An arginine on one strand of the target, a DUF448 domain-containing protein from an Actinomycetes bacterium, stood out in this site: side chains from two helices of a 93-residue minibinder converged on it.

Target sequence: MQVVRTCVACRKACDVSSDLIRVVLVAGVLTPSKSSQGRGAWLHIGCVRQAIARQSFRATFKSHEKFDAQELENLLNELDAKDMTQK

Starting binder: SSGSSSAENAKKVNAYSDDIAELADVAKDLLKDAKAVDKKDKKKRKEIKDITEDVKENLSDTLKNAREDGLGDLIAGKVKSAMKIADKVIDLL

A model of the two together, with the target as the first chain:
């Protein structure tokens, strides 16, 4: 039985086991989470930059303030670096 | 064999419905802000309005995606109800 969530960036209902990652808010910082417990935002890994730029996390976390996205950007940079070094 | 398809649609309906409920809660918070804001505070009124328009855009995207999944009839009423809250915010501003 698969779990279905909406991507906060594109608003499509998607199977969590595919390309969705989960992000939680920790002291104002958007933080990747392996847990499915608590309030969280689900999104495609490929939508992360768009979600940050468009502030797509507002509804899930009920805030109009800008969130600190440094940890998400670090994650994306790490993934990009692995693609370049694994040749 | 039809049970698997019905169960999958029910999961998507639940996911879309949860998304709409969260957007409606944001709209309700914005409604409180709109009722409390000083009418002469043009900056704050514009901030509330801009976020409310973002909520409406997200609701429209949710409905569009639900229609693409064949679930538009099940979702449209929930979107319409949430839109009414956002419209009330705009009417106050």
């Amino acid at each position: 039985m698969q779990v279905v969530r909406t991507c906060v960036a594109c608003r499509k209902a998607c199977d969590v086991s595919s390309d969705l990652i989960r992000v939680v808010l920790v002291a104002g910082v958007l933080t990747p989470s392996k847990s499915s417990q608590g309030r969280g935002a689900w999104l495609h890994i490929g939508c992360v930059r768009q979600a940050i730029a468009r502030q797509s996390f507002r509804a899930t976390f009920k805030s109009h303030e800008k969130f600190d996205a440094q940890e998400l950007e670090n994650l994306l940079n790490e993934l990009d670096a692995k693609d370049m070094t694994q040749k | 064999s039809s049970g698997s398809s019905s169960a999958e649609n029910a999961k998507k309906v639940n996911a879309y419905s949860d998304d709409i409920a969260e957007l409606a809660d944001v709209a309700k918070d914005l409604l409180k802000d709109a009722k409390a804001v000083d009418k002469k505070d043009k900056k704050k009124r514009k901030e509330i309005k801009d976020i409310t328009e973002d909520v409406k855009e997200n609701l429209s995207d949710t409905l569009k995606n639900a229609r693409e999944d064949g679930l538009g009839d099940l979702i449209a009423g929930k979107v319409k109800s949430a839109m009414k809250i956002a419209d009330k915010v705009i009417d106050l501003l």

That arginine, target R11, formed a salt bridge with D19 on the binder's first helix and lay against N58, D61 and N65 on its second. Below, residues belong to the binder unless marked as the target's. All structures and binding effects here were computed, not measured.

## Mutant 1: D91->A

With D91->A, the complex was predicted to be about as stable as before. Neither side chain at this third-helix position made steady contact with the target, and the starting design was retained.

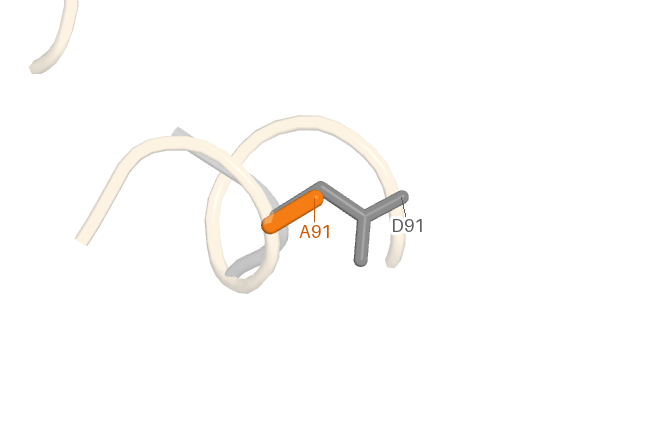
D91->A, with the old binder laid onto the new pose and no target residue in range; close-ups show old side chains gray, new ones orange and target residues blue. Only one of the repeated predictions is pictured each time, with dashes for its possible hydrogen bonds; some don't hold up in repeat predictions, and the text doesn't count them.

## Mutant 2: K11->Y

K11->Y left the modelled stability essentially unchanged and was not kept. On the first helix, lysine had hydrogen-bonded to the backbone of target Q2 and rested against target V4. Tyrosine touched both without that bond, while D50 gained one to target H64, perhaps an even trade.

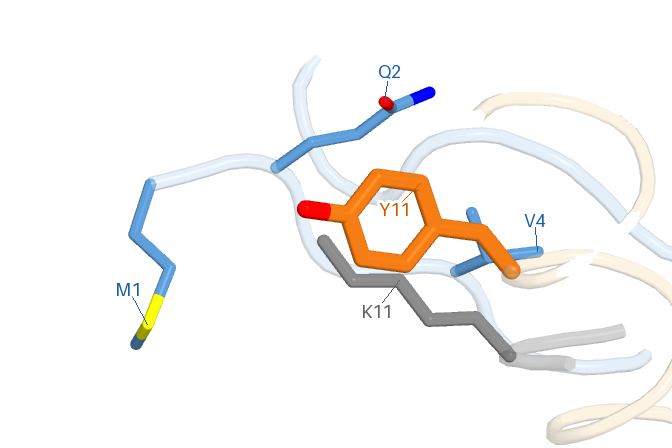
K11->Y beside target M1, Q2 and V4.

## Mutant 3: I51->Q

The I51->Q mutant showed better predicted binding and became the best design so far. Isoleucine, on the second helix, had leaned on target R58 and H64, whereas glutamine hydrogen-bonded to that arginine. Elsewhere, E22 gained a hydrogen bond to target T60, and V26 lost contact with target K62. A polar amide probably suited the charged neighbour better than a hydrocarbon did.

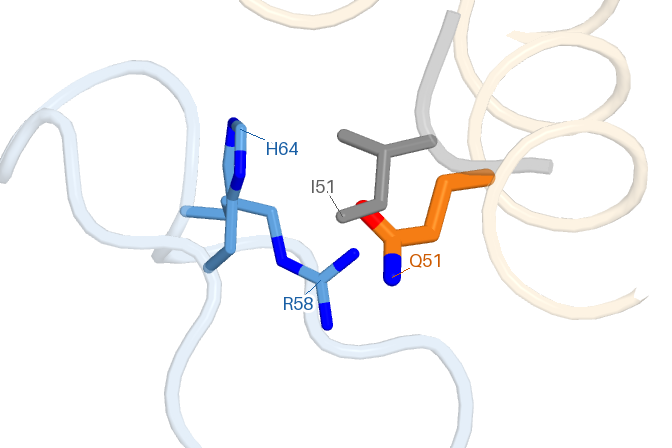
I51->Q with target R58 and H64.

## Mutant 4: E47->K

Judged against the best design so far, E47->K conferred no clear change in computed binding and was dropped. The second-helix glutamate had no steady partner and lysine only grazed target H64, so the charge reversal probably lay too far out to matter.

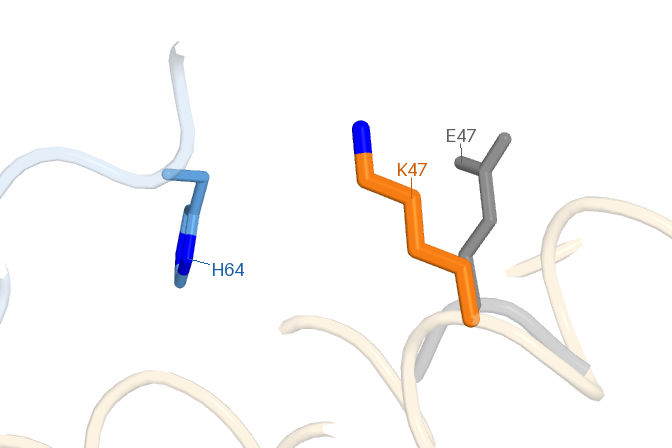
E47->K near target H64.

## Mutant 5: D19->N

Once the binder acquired D19->N, the complex was predicted to be less stable, so aspartate stayed. Asparagine still touched target T6 but lost the salt bridge to target R11. Because the two side chains are similar in shape, the comparison pointed to the negative charge as the useful feature.

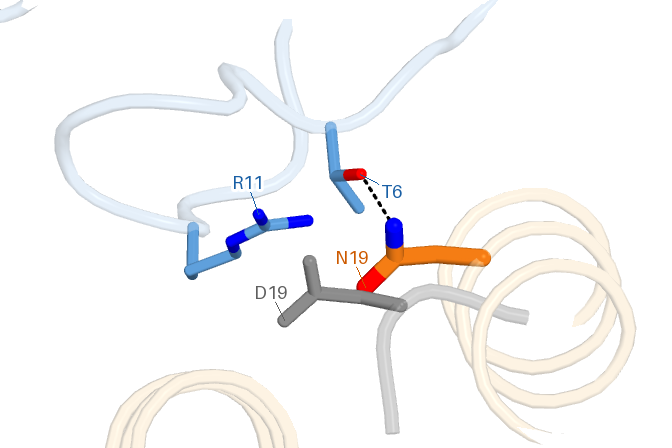
D19->N with target T6 and R11.

## Mutant 6: A15->R and V26->A

Together, A15->R and V26->A greatly destabilized the modelled complex and were discarded. On the first helix, A15 had nestled against target V4 and R5, and V26 against target A59. The mutant could not be placed reliably on the target. Crowding by arginine and lost packing at position 26 were both plausible, but could not be separated.

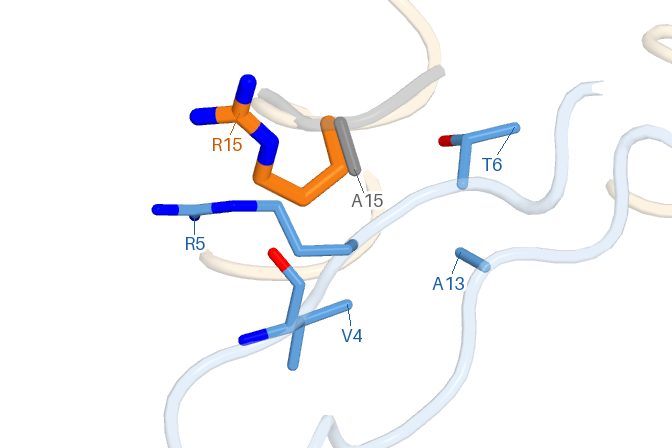
A15->R with target V4, R5, T6 and A13.

## Mutant 7: N14->R and Q51->I

The mutant carrying N14->R and Q51->I showed poorer predicted binding and was set aside. Position 14, on the first helix, had no lasting contact in either form. Isoleucine again lay against target R58 and H64, and the hydrogen bonds from Q51 to target R58 and from E22 to target T60 disappeared. Undoing the gain of mutant 3 was the likelier cause.

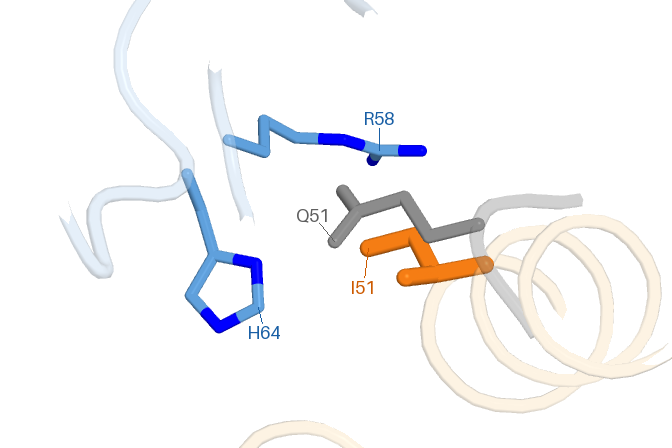
Q51->I beside target R58 and H64.

## Mutant 8: A15->G

Compared with the best design so far, A15->G sharply diminished computed binding, and alanine stayed. No dependable bound structure emerged. Glycine lacks the methyl group of the alanine that had fitted against target V4 and R5, and it also makes helices more flexible. Either effect could have contributed.

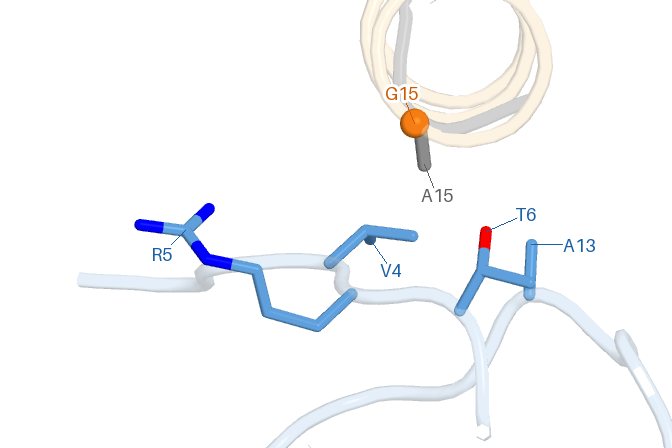
A15->G with target V4, R5, T6 and A13.

## Mutant 9: V26->F

With V26->F, the complex was predicted to be more stable, and the change joined Q51 in the best design so far. Valine had reached only target A59, while phenylalanine also met target R58 and H64. In addition, D19 gained a hydrogen bond to target T6, and E22 settled against target T60. The broad ring probably covered surface beyond valine's reach.

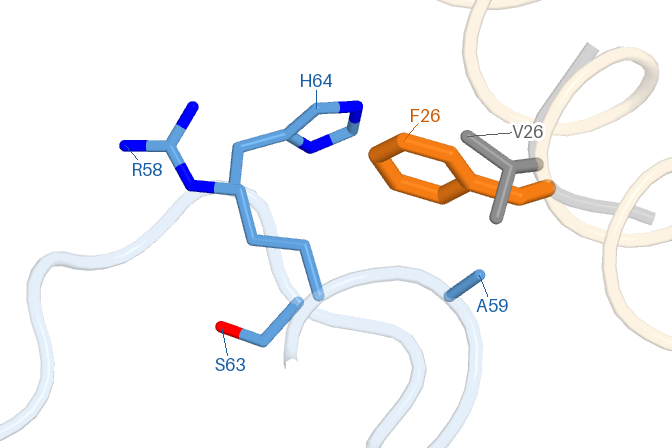
V26->F among target R58, A59, S63 and H64.

## Mutant 10: T62->I

T62->I left the modelled complex about as stable and was not adopted. Threonine, on the second helix, had only brushed target R11. Isoleucine packed against that arginine, as did D19, yet the extra contact brought no evident benefit.

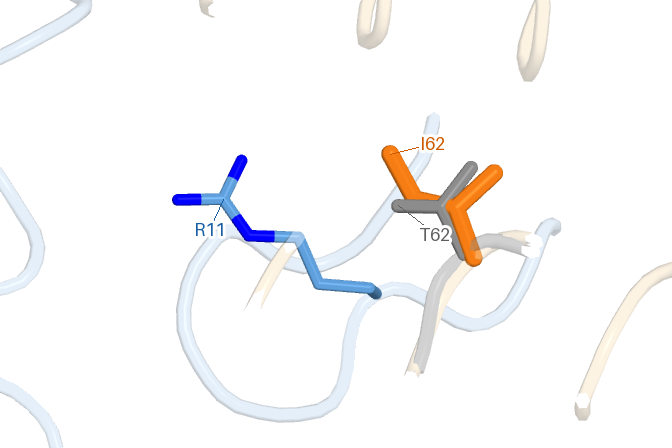
T62->I next to target R11.

## Mutant 11: Q51->E

The Q51->E mutant showed essentially unchanged predicted binding, so glutamine remained. Both side chains lay against target R58 and H64, but glutamate replaced the hydrogen bond to that arginine with a salt bridge, and D54 formed one too. F26 shifted from target H64 to target K62, and N65 met target R11. The cost of stripping water from charged groups may have offset the new pairings.

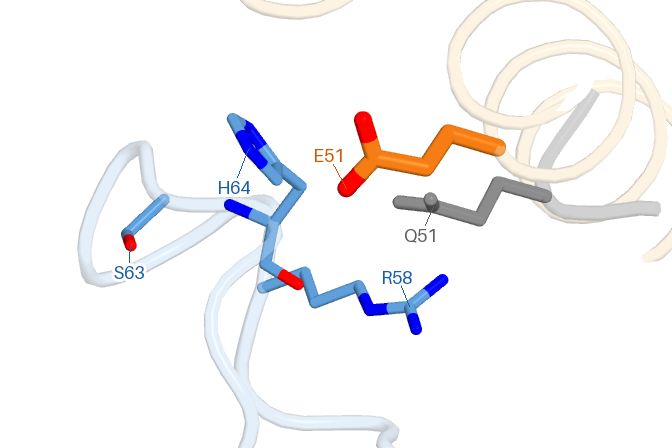
Q51->E with target R58, S63 and H64.

## Mutant 12: A15->W

Relative to the best design so far, A15->W conferred far weaker computed binding and was rejected. The binder's position became uncertain, leaving its new contacts unknown. With glycine also faring badly, the space beside target V4 and R5 appeared to need a residue both small and helix-friendly.

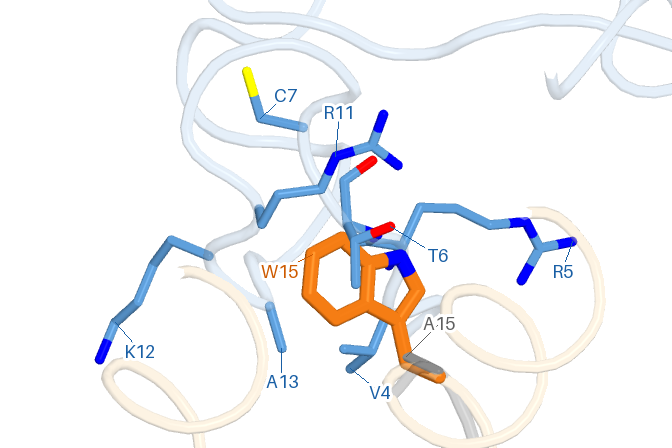
A15->W laid onto the earlier design's pose, near target V4, R5, T6, C7, R11, K12 and A13.

## Mutant 13: L30->R and D61->M

When the binder acquired L30->R and D61->M, the complex was predicted to be more stable, and both were carried forward. On the first helix, R30 rested against target H64, which leucine had scarcely reached. On the second, M61 kept aspartate's contact with target R11 and added target C10. D54 gained a salt bridge to target R58, while D19 lost its hydrogen bond to target T6. Longer, flexible side chains may have fitted more closely, but neither change could be credited alone.

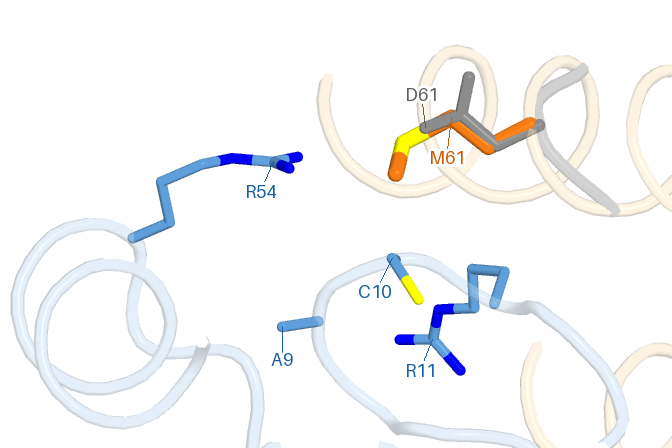
D61->M with target A9, C10, R11 and R54.

## Mutant 14: R30->F

R30->F destabilized the modelled complex, so arginine stayed. Phenylalanine lost the contact with target H64 and found no steady replacement. N58 also lost a hydrogen bond to target R54, although D19 regained its bond to target T6. Arginine's reach probably mattered, since neither leucine nor phenylalanine engaged the histidine well.

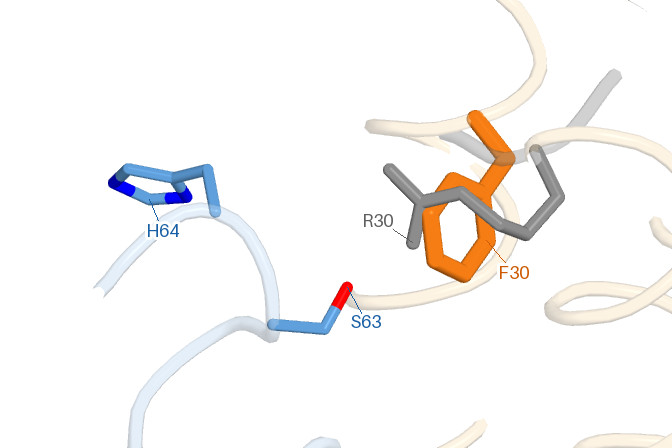
R30->F near target S63 and H64.

## Mutant 15: S2->G

The S2->G mutant showed about the same predicted binding and was not kept. This loop position near the binder's N-terminus had no steady target contact with either residue.

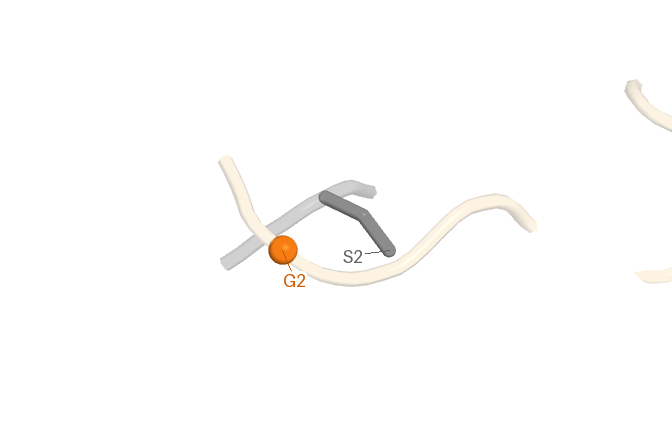
S2->G, with no target residue close enough to draw.

## Mutant 16: K39->G

Against the best design so far, K39->G made no appreciable difference to computed binding and was dropped. Neither lysine nor glycine in this loop engaged the target.

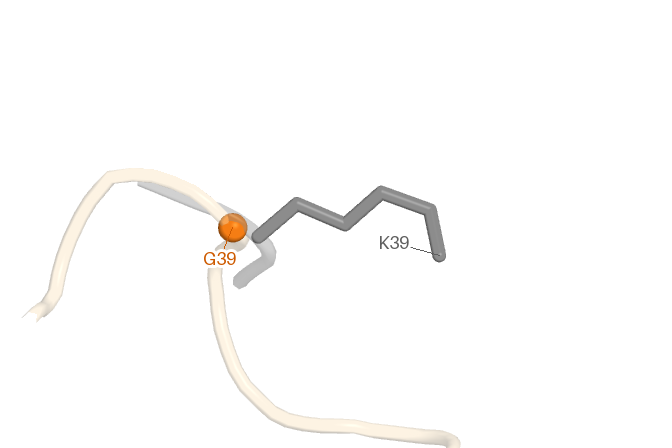
K39->G, with no target residue in range.

## Mutant 17: D69->Y

With D69->Y, the complex was predicted to be less stable, and aspartate was retained. Its salt bridge from the second helix to target K12 gave way to a glancing tyrosine contact with target A13. Y16 also lost its packing against target K12 and its hydrogen bond to the backbone of target A13, and N58 lost its bond to target R54. The charge pair may have helped organize neighbouring contacts.

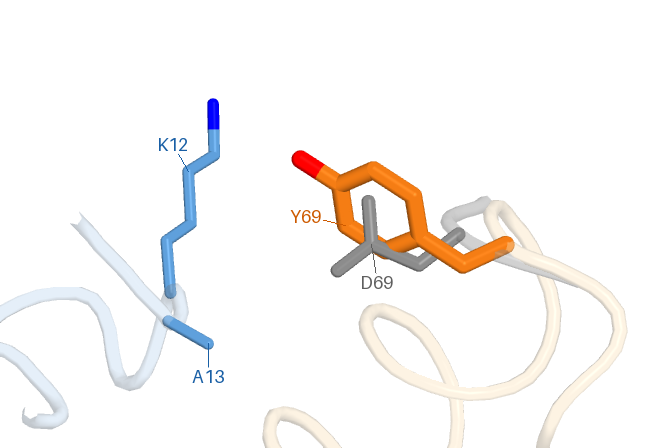
D69->Y beside target K12 and A13.

## Mutant 18: D19->N and E22->R

D19->N with E22->R strongly destabilized the modelled complex, and neither was kept. N19 still touched target T6, but offered target R11 a hydrogen bond in place of the salt bridge. On the same helix, R22 preserved the contacts with target T60 and bonded to the backbone of target G40, yet brought its positive charge near target R39.

The A15 backbone gained a hydrogen bond to target T6, while Y16, L23 and N58 lost contacts with target T6, R11 and R54, respectively. Since D19->N alone had cost less in an earlier design, charge repulsion plausibly added to the damage.

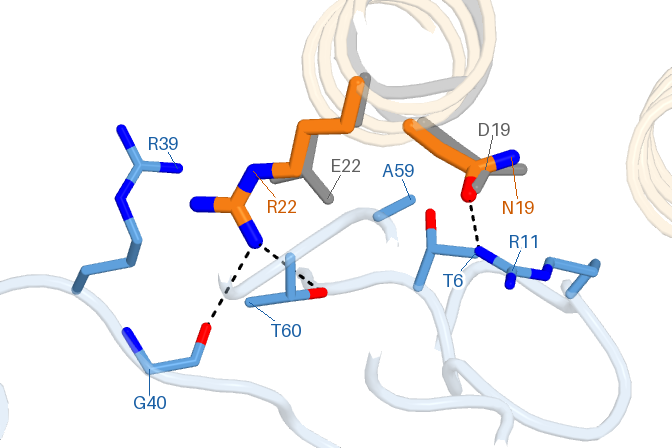
D19->N and E22->R with target T6, R11, R39, G40, A59 and T60.

## Mutant 19: Y16->F

The Y16->F mutant showed roughly unchanged predicted binding, and tyrosine stayed. The first-helix ring still lay against target T6 and A13, but lost its contact with target K12 and its hydrogen bond to the backbone of target A13. N65 gained contact with target R11, and N58 lost its bond to target R54. The hydroxyl therefore seemed dispensable.

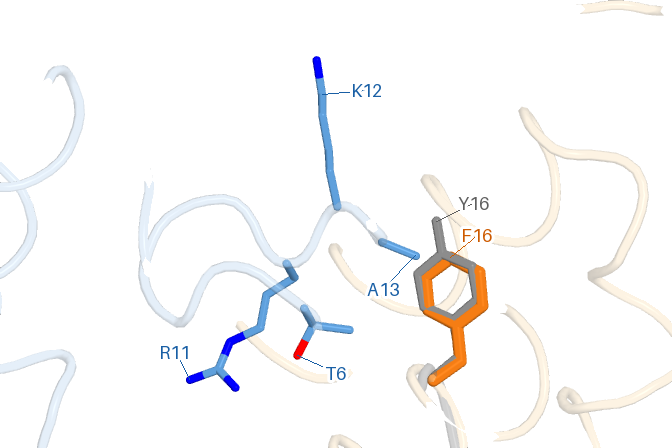
Y16->F with target T6, R11, K12 and A13.

## What the predictions favored

The best design overall combined I51->Q, V26->F, L30->R and D61->M. It was predicted to bind far better than the start, with a confidently modelled interface.

Final binder: SSGSSSAENAKKVNAYSDDIAELADFAKDRLKDAKAVDKKDKKKRKEIKDQTEDVKENLSMTLKNAREDGLGDLIAGKVKSAMKIADKVIDLL

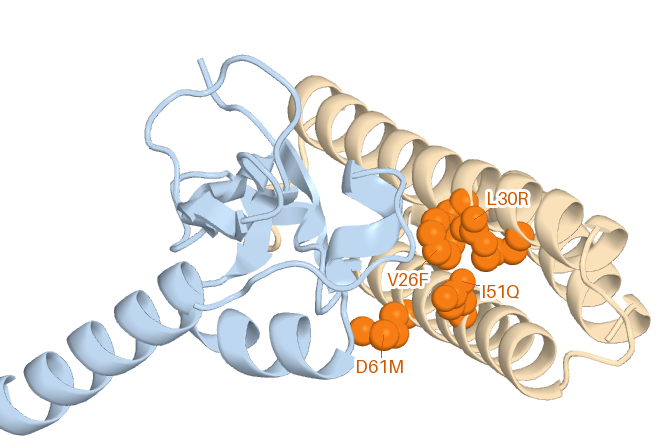
The final complex, with the target pale blue, the binder pale orange and side chains that differ from the start as orange spheres.

The predictions favored acidic side chains facing this positively charged site: D19 for target R11 and D69 for target K12. D54 paired with target R54 and R58, and E57 with target R54, though neither position was varied. Against the target's strands, position 15 called for alanine, while position 16 accepted tyrosine or phenylalanine.

Around target R58 and H64, the models preferred an aromatic ring at 26 and glutamine or glutamate at 51, although Q51 ultimately kept only its contact with the histidine. Arginine at 30 and methionine at 61 were favored as a pair.

The changes to avoid, by these predictions, were glycine or bulk at 15, loss of the charge at 19 or 69, phenylalanine at 30, and probably a positive charge at 22. Single changes away from the interface offered no computed gain.